The target is the AbiEi antitoxin C-terminal domain-containing protein from Sanguibacter.

Target sequence: MAPGRTLHDLLALPPTVRAPFTPQGLRMSATTWATSLRDGDIVEVRPGFAVVPGTPITARLRAWSIAADVPRGVVVGRASAAWVHTGYGPPKRVCVLYSPGGYRPRDMRRLEICQATVRTWERDNFATGDTGTDEAPRTIPVTTVVRTAMDVATWSDHEQSATLLTHLVAAGLDVDEALHRLDLVASWRGAETARTRLLAVRRATGAARQALASAFEPVIR

Starting minibinder sequence: MTLAELSQRVDPDPLRAFFRREIERVAREIRDAEAAGDGGDSAAEREERRFELTIVIDMLERVNSQ

Co-folded model of the target and the binder:
């Protein structure tokens, strides 16, 4: 006997996602906040932002934790975008990319401000807030994993670039797609450096993937 | 299957051994190129080997932190 279905079940809504906590939002002193983190009562997303234990810390949640710092009309980029996708290296100053001819943000204390064209297909849009209000959630545009890899391969120093690219691989970076897109842009500034680094990533990950794949016996049908 | 999916399914000890061998290989290539002098390698080739070494070290460190 199948149980009856409610209208809610038939319309199947995603679970409500809550904003990360802040010390001010929980009315906690800095000491109480630090103690709560130390004791595991809350789990850090980034400095000053936390969730209850067991909450999956996703790219959406990380994007939400920086939303108040991100002006409208810009895209989160470079190492900050890498952190959104991977969880590695929370930014002190969020890196934002503004278009040529667009308004340049002015808050240089909170933002690392860079000029770059970012096409719509080079962006992932992350919703902040829940669907339980009358207000539409704000979206935070962040460069895709592929565009982020191209940017960090170009603009990060040797050690940071290597570390960020390793984390992006773990987050699903298609290195061949990144190399292909790099070749399609005739005037990519720093293309030789970026290509060298992405080729090294492809070589390292290809050898590892091949060695690990050869260790598996496929199930024979 | 991605590298991330494969690493979740494999005992980490063989993966650690693989990355240690890769570190030794790349380090040896760097030493051999240095012993041969500047006549054979471009700056880009030298940078690529150094970057690859950094990548493989970071991959091993990531496995060790599992």
């Amino acid at each position: 006997m199948a149980p009856g279905r409610t209208l809610h079940d038939l319309l199947a809504l995603p679970p409500t996602v809550r904003a990360p906590f802040t010390p001010q939002g929980l009315r906690m002193s800095a000491t109480t906040w630090a103690t709560s983190l130390r004791d595991g009562d809350i789990v850090e997303v980034r400095p000053g932002f936390a969730v209850v234990p067991g909450t999956p810390i996703t790219a959406r949640l990380r994007a939400w934790s920086i939303a108040a710092d991100v002006p409208r009309g810009v895209v989160v980029g470079r190492a900050s975008a890498a952190w959104v996708h991977t969880g590695y290296g929370p930014p002190k100053r969020v890196c934002v990319l503004y278009s040529p001819g667009g308004y340049r943000p002015r808050d240089m204390r909170r933002l690392e401000i860079c000029q770059a064209t970012v096409r719509t297909w080079e962006r992932d849009n992350f919703a902040t807030g829940d669907t339980g209000t009358d207000e539409a959630p704000r979206t935070i545009p962040v460069t895709t994993v592929v565009r982020t890899a191209m940017d960090v391969a170009t603009w990060s120093d040797h050690e940071q670039s290597a570390t960020l690219l390793t984390h992006l691989v773990a987050a699903g970076l298609d290195v061949d797609e990144a190399l292909h897109r790099l070749d399609l842009v005739a005037s990519w500034r720093g293309a030789e450096t970026a290509r060298t680094r992405l080729l090294a990533v492809r070589r390292a990950t290809g050898a590892a993937r091949q060695a690990l794949a050869s260790a598996f016996e496929p199930v024979i049908r | 299957m991605t590298l991330a999916e494969l690493s979740q399914r494999v005992d980490p000890d063989p993966l650690r051994a693989f990355f240690r061998r890769e570190i030794e290989r790349v380090a040896r290539e760097i030493r051999d190129a240095e012993a041969a002098g500047d006549g054979g390698d471009s700056a880009a080739e030298r940078e690529e080997r150094r970057f690859e070494l950094t990548i493989v070290i970071d991959m091993l460190e990531r496995v060790n932190s599992q």

Every structure and binding outcome here comes from prediction, not measurement.

Binder Ile57, in helix 3, has no lasting contact with the target. Does the binder attach better after Ile57 to Lys?

Yes, it is predicted to attach far better, and this design becomes the parent, the best so far and the basis of the next trial. Lys57 makes no lasting contact either, so contacts do not explain the gain.

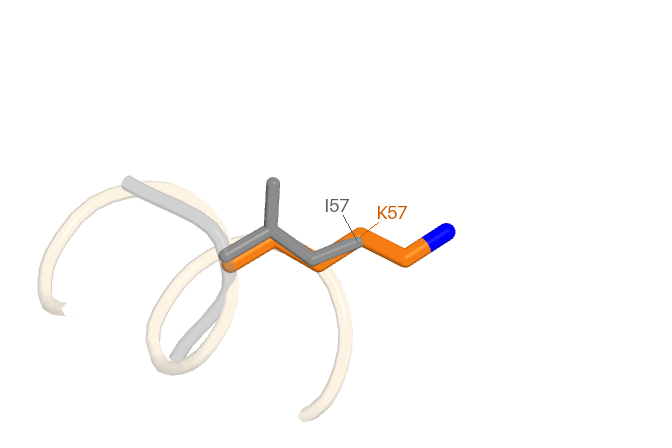
Ile57 to Lys, old side chain gray and new orange, with no target residue (blue in close-ups) near enough to draw. Throughout, dashed lines are the polar contacts of just the one model drawn; only those that persist from model to model count as bonds in the text.

In binder helix 2, Leu15 rests on target Leu212, while Glu29 has no steady partner. How is binding affected by Leu15 to Arg together with Glu29 to Arg?

Predicted binding hardly changes, and the parent stays. Arg15 lies against target Phe216, Arg29 finds no partner, and binder Phe18 moves from target Ala207 and Ala208 to Ser214 and Ala215. The gains and losses may cancel.

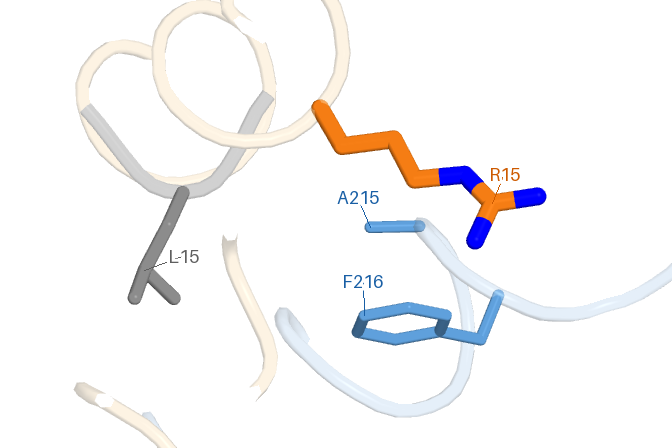
Leu15 to Arg, with the old binder laid onto the new pose, beside target Ala215 and Phe216.

Binder Arg25, in helix 2, sits near the like charge of target Arg203. Is Arg25 to Tyr likely to strengthen binding?

No, it is predicted to weaken binding greatly and is dropped. The variant has no reliable pose, leaving the cause unclear, but removing an apparent repulsion need not help.

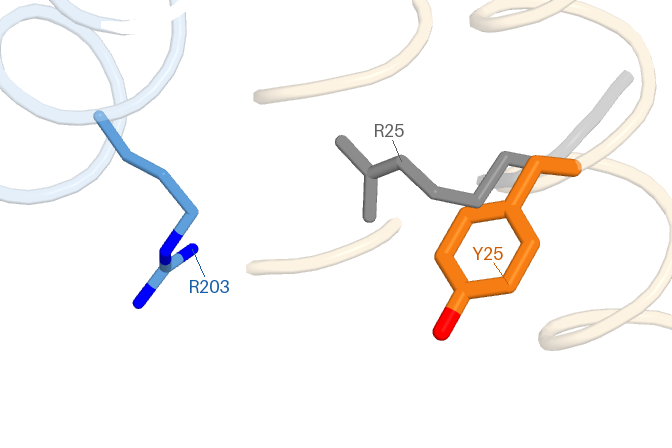
Arg25 to Tyr beside target Arg203.

Binder Leu3, in helix 1, touches target Thr205 and Ala208. Does Leu3 to Phe compromise binding relative to the parent?

No, predicted binding roughly matches the parent's, and Leu3 stays. The ring keeps target Ala208 and trades Thr205 for Val169, Arg209 and Leu212. The site seems to accept extra bulk without rewarding it.

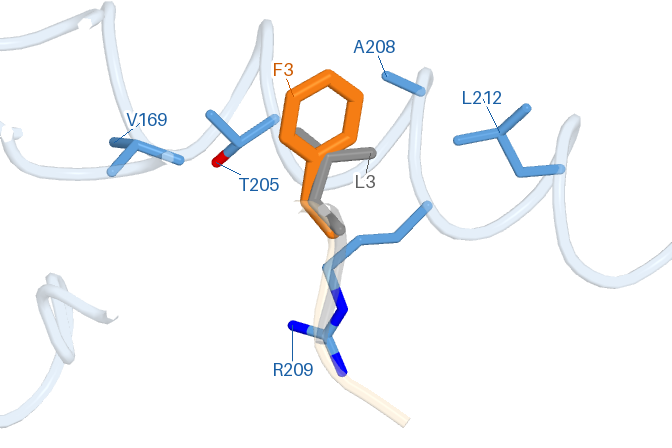
Leu3 to Phe among target Val169, Thr205, Ala208, Arg209 and Leu212.

Binder Phe19, in helix 2, leans on target Ala208. With Phe19 to Leu, would the binder hold on more firmly?

No, about as firmly as before in the model, so Phe19 remains. Leu19 has no steady contact, while binder Ile55 gains target Thr166. The ring's contact may be minor, or its loss offset.

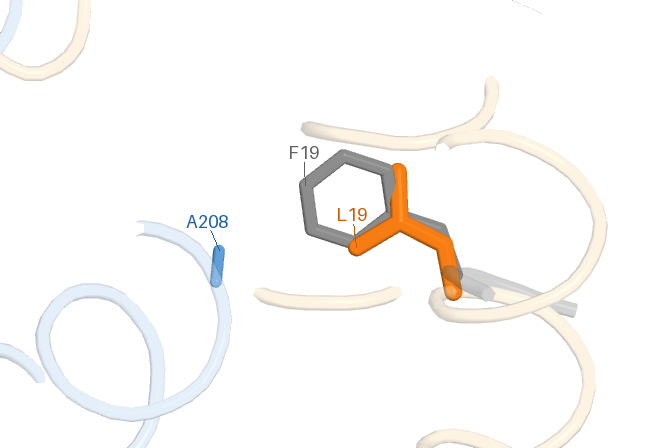
Phe19 to Leu beside target Ala208.

Binder Glu47, in helix 3, hydrogen-bonds to target His158 and touches Thr196. Can Glu47 to Arg be regarded as beneficial for engaging the target?

No, it is predicted to be highly detrimental and is discarded. No trustworthy pose emerges. Reversing the charge plausibly disrupts the histidine bond and brings positive charge near target Arg197.

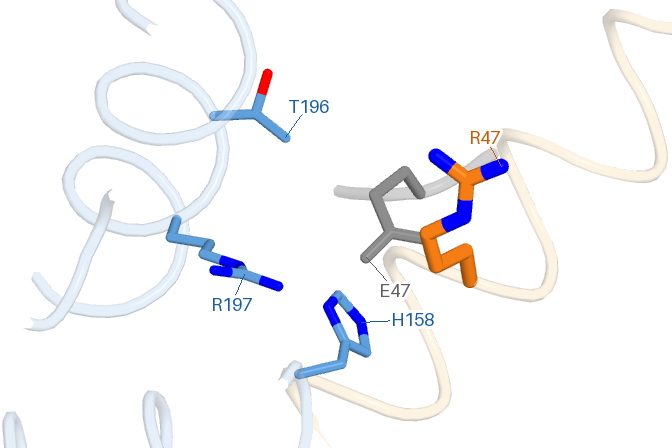
Glu47 to Arg near target His158, Thr196 and Arg197.

Binder Val56, in helix 3, only grazes target Ala204. Does the binder attach better after Val56 to Phe?

Yes, it is predicted to attach better, and Phe56 enters the parent. The ring settles on target Ala204, probably filling space that valine leaves over this small residue. Binder Ile55 also gains target Thr166 and Ala200, and binder Arg62 hydrogen-bonds to that threonine.

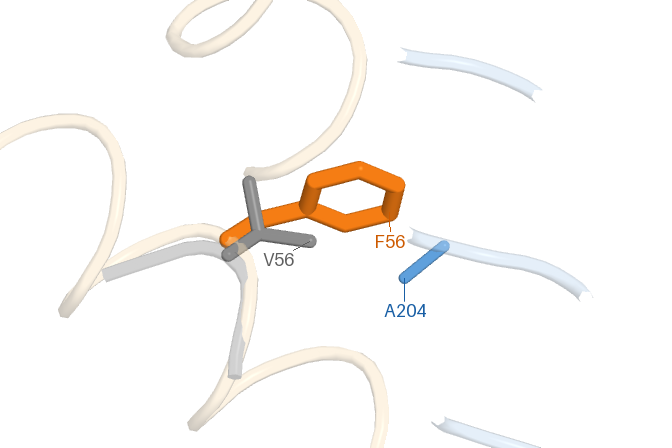
Val56 to Phe beside target Ala204.

Binder Val10, in a loop, touches target Leu212 and Phe216; binder Asp58, in helix 3, touches target Thr163 and hydrogen-bonds to Thr166. How is binding affected by Val10 to Leu with Asp58 to Ala?

Positively, by prediction, and both carry forward. Leu10 keeps the same partners, while binder Ala58 and Met59 pack against target Thr166, which loses its bonds to binder positions 58 and 62. Nonpolar packing may suit these patches, but neither replacement can be credited alone.

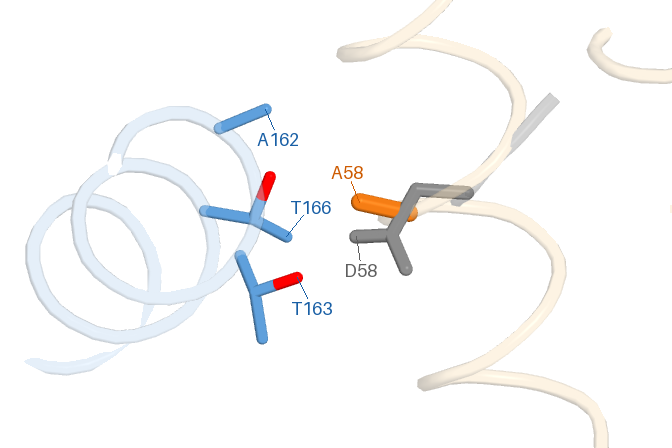
Asp58 to Ala near target Ala162, Thr163 and Thr166.

Binder Leu10 touches target Leu212 and Phe216, and binder Glu47 meets target His158 and Thr196. Its neighbor Glu48 lies against target Thr196, Leu199 and Ala200 and forms a salt bridge with Arg203. Are Leu10 to Ser, Glu47 to Pro and Glu48 to Asp together likely to strengthen binding?

No, they are expected to weaken it, and none is kept. Ser10 retains its partners, Pro47 loses both, and Asp48 keeps only target Thr196 and the salt bridge. Reduced hydrophobicity, a proline in the helix and shorter reach could each contribute.

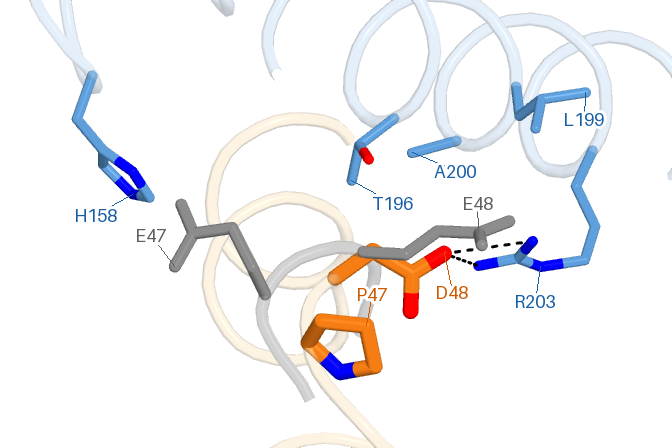
Glu47 to Pro and Glu48 to Asp near target His158, Thr196, Leu199, Ala200 and Arg203.

The parent's Glu47 still bonds to target His158 and touches Thr196. Does Glu47 to Ser compromise binding?

Yes, predicted binding suffers, so Glu47 stays. Ser47 merely brushes target His158, and binder Leu3 loses target Thr205 and Ala208. Alongside the arginine and proline trials, this suggests that glutamate's combination of length and negative charge matters.

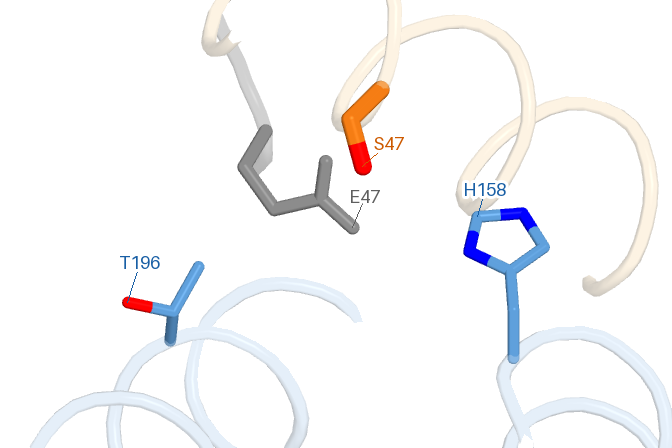
Glu47 to Ser near target His158 and Thr196.

Binder Phe18, in helix 2, covers target Ala207, Ala208 and Ala211. With Phe18 to Val, would the binder hold on more firmly?

Yes, more firmly in the model, and Val18 joins the parent. It touches target Ala211 and Leu212, while binder Glu52 gains target Ala204. A smaller side chain may let the helices seat more snugly.

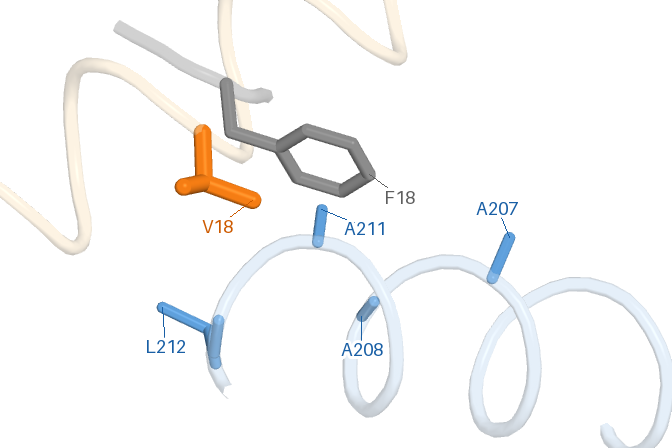
Phe18 to Val among target Ala207, Ala208, Ala211 and Leu212.

Binder Thr54, in helix 3, hydrogen-bonds to target His158 and packs against it, Glu159 and Ala162. Can Thr54 to Ser be regarded as beneficial?

No, it is predicted to be inconsequential, and the parent stands. Ser54 keeps only the histidine contact, including the bond, suggesting that threonine's methyl group is dispensable.

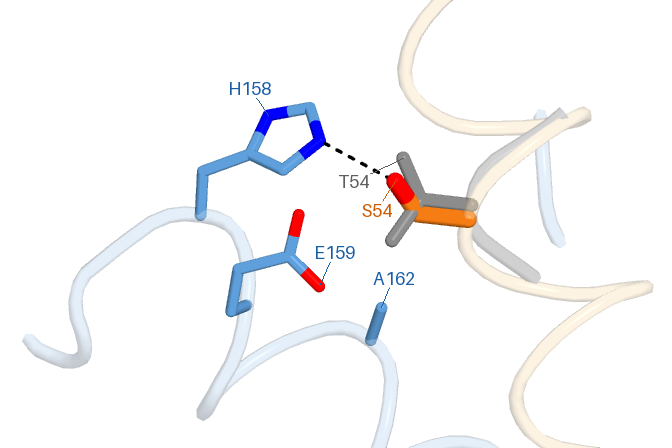
Thr54 to Ser near target His158, Glu159 and Ala162.

Binder Pro14, in helix 2, grazes target Leu212; binder Asp41, in a loop, has no steady partner; binder Thr54 meets target His158, Glu159 and Ala162. Does the binder attach better after Pro14 to Thr, Asp41 to Leu and Thr54 to Ser?

Yes, it is predicted to attach better, and all three carry forward. Thr14 skims target Ala215, Leu41 stays unengaged, and Ser54 hydrogen-bonds to target His158 and Glu159. Binder Leu6 gains target Ala213 and Phe216, while binder Glu47 loses its histidine bond. Since Ser54 alone is neutral, the gain probably needs at least one of the other replacements.

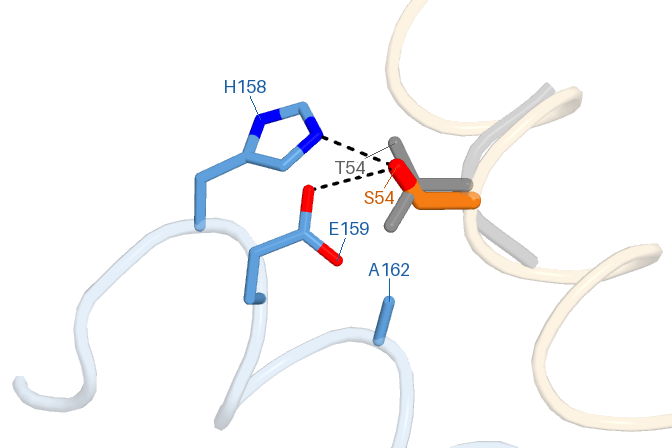
Thr54 to Ser in the combined trial, near target His158, Glu159 and Ala162.

Binder Phe56 now rests on target Ala204 and Ala208. How is binding affected by Phe56 to Trp?

Hardly at all, by prediction, so Phe56 stays. Trp56 adds target Ala207, but binder Val18 loses target Ala211. Phenylalanine may already fill the useful space.

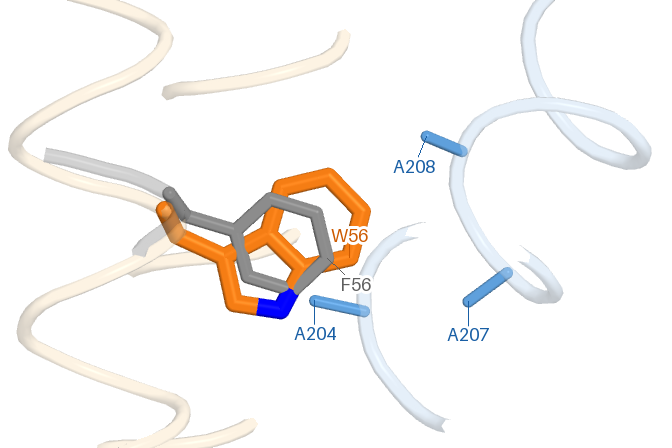
Phe56 to Trp near target Ala204, Ala207 and Ala208.

Binder Ile55, in helix 3, nestles among target Ala162, Val201 and Ala204. Is Ile55 to Pro likely to strengthen binding?

No, it is expected to weaken binding sharply and is rejected. Pro55 loses target Ala162, and binder Glu29 loses a salt bridge to target Arg203. Proline lacks the backbone hydrogen a helix needs and probably distorts this one.

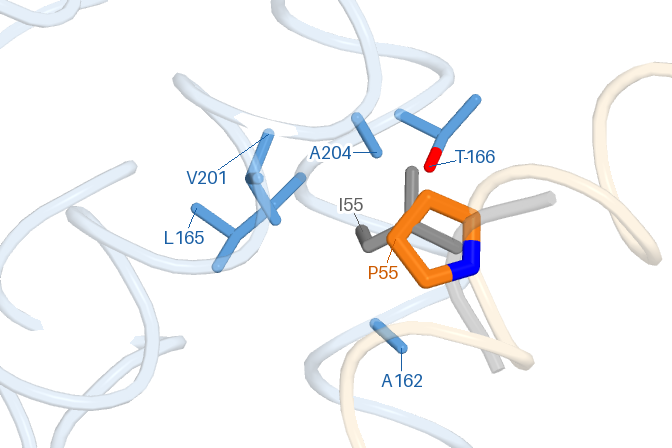
Ile55 to Pro among target Ala162, Leu165, Thr166, Val201 and Ala204.

Binder Met1, at the chain's start, touches target Phe216. Does Met1 to Ile compromise binding?

No, predicted binding is about level, and Met1 stays. Ile1 keeps that contact and adds a backbone hydrogen bond to target Arg209, while binder Met59 loses target Ala208. Either hydrophobic side chain seems adequate.

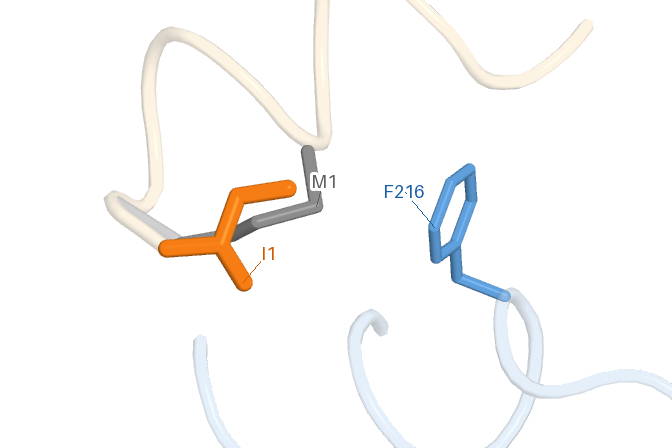
Met1 to Ile beside target Phe216.

The best design, predicted to bind far better than the start, carries Val10 to Leu, Pro14 to Thr, Phe18 to Val, Asp41 to Leu, Thr54 to Ser, Val56 to Phe, Ile57 to Lys and Asp58 to Ala.

Final sequence: MTLAELSQRLDPDTLRAVFRREIERVAREIRDAEAAGDGGLSAAEREERRFELSIFKAMLERVNSQ

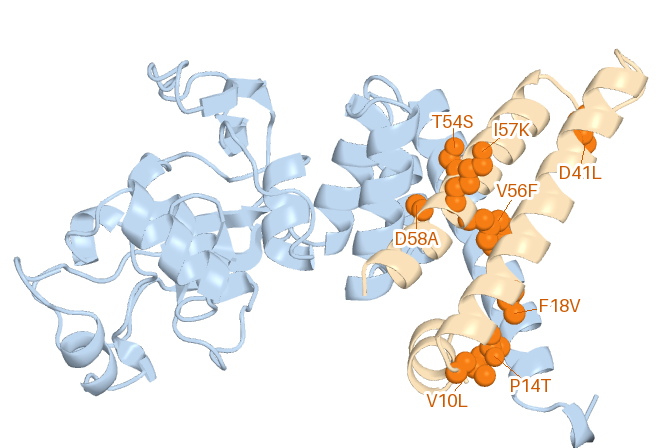
The final complex, target pale blue and binder pale orange, with side chains that differ from the start as orange spheres.

Against this target's alanine-rich helices, the predictions favor a hydrophobic face of well-sized side chains. Binder Phe51 and Ile55 span the patch around target Ala162, Ala200 and Val201, an aromatic at binder position 56 covers target Ala204, and binder Ala58 and Met59 meet target Thr166. Binder Leu3, Leu6, Leu10, Leu15 and a compact Val18 line the target helix from Thr205 to Phe216.

Among polar binder residues, they favor glutamate at 47, arginine at 25 and lysine at 57, the last two for reasons the contacts leave open. The best design also offers a hydroxyl at 54 to target His158, and its Glu29 and Glu52 pair with target Arg203. The predictions argue against proline in binder helix 3, a short or positive residue at 47 and tyrosine at 25, and they give no reward for going beyond leucine's bulk at 3 or phenylalanine's at 56.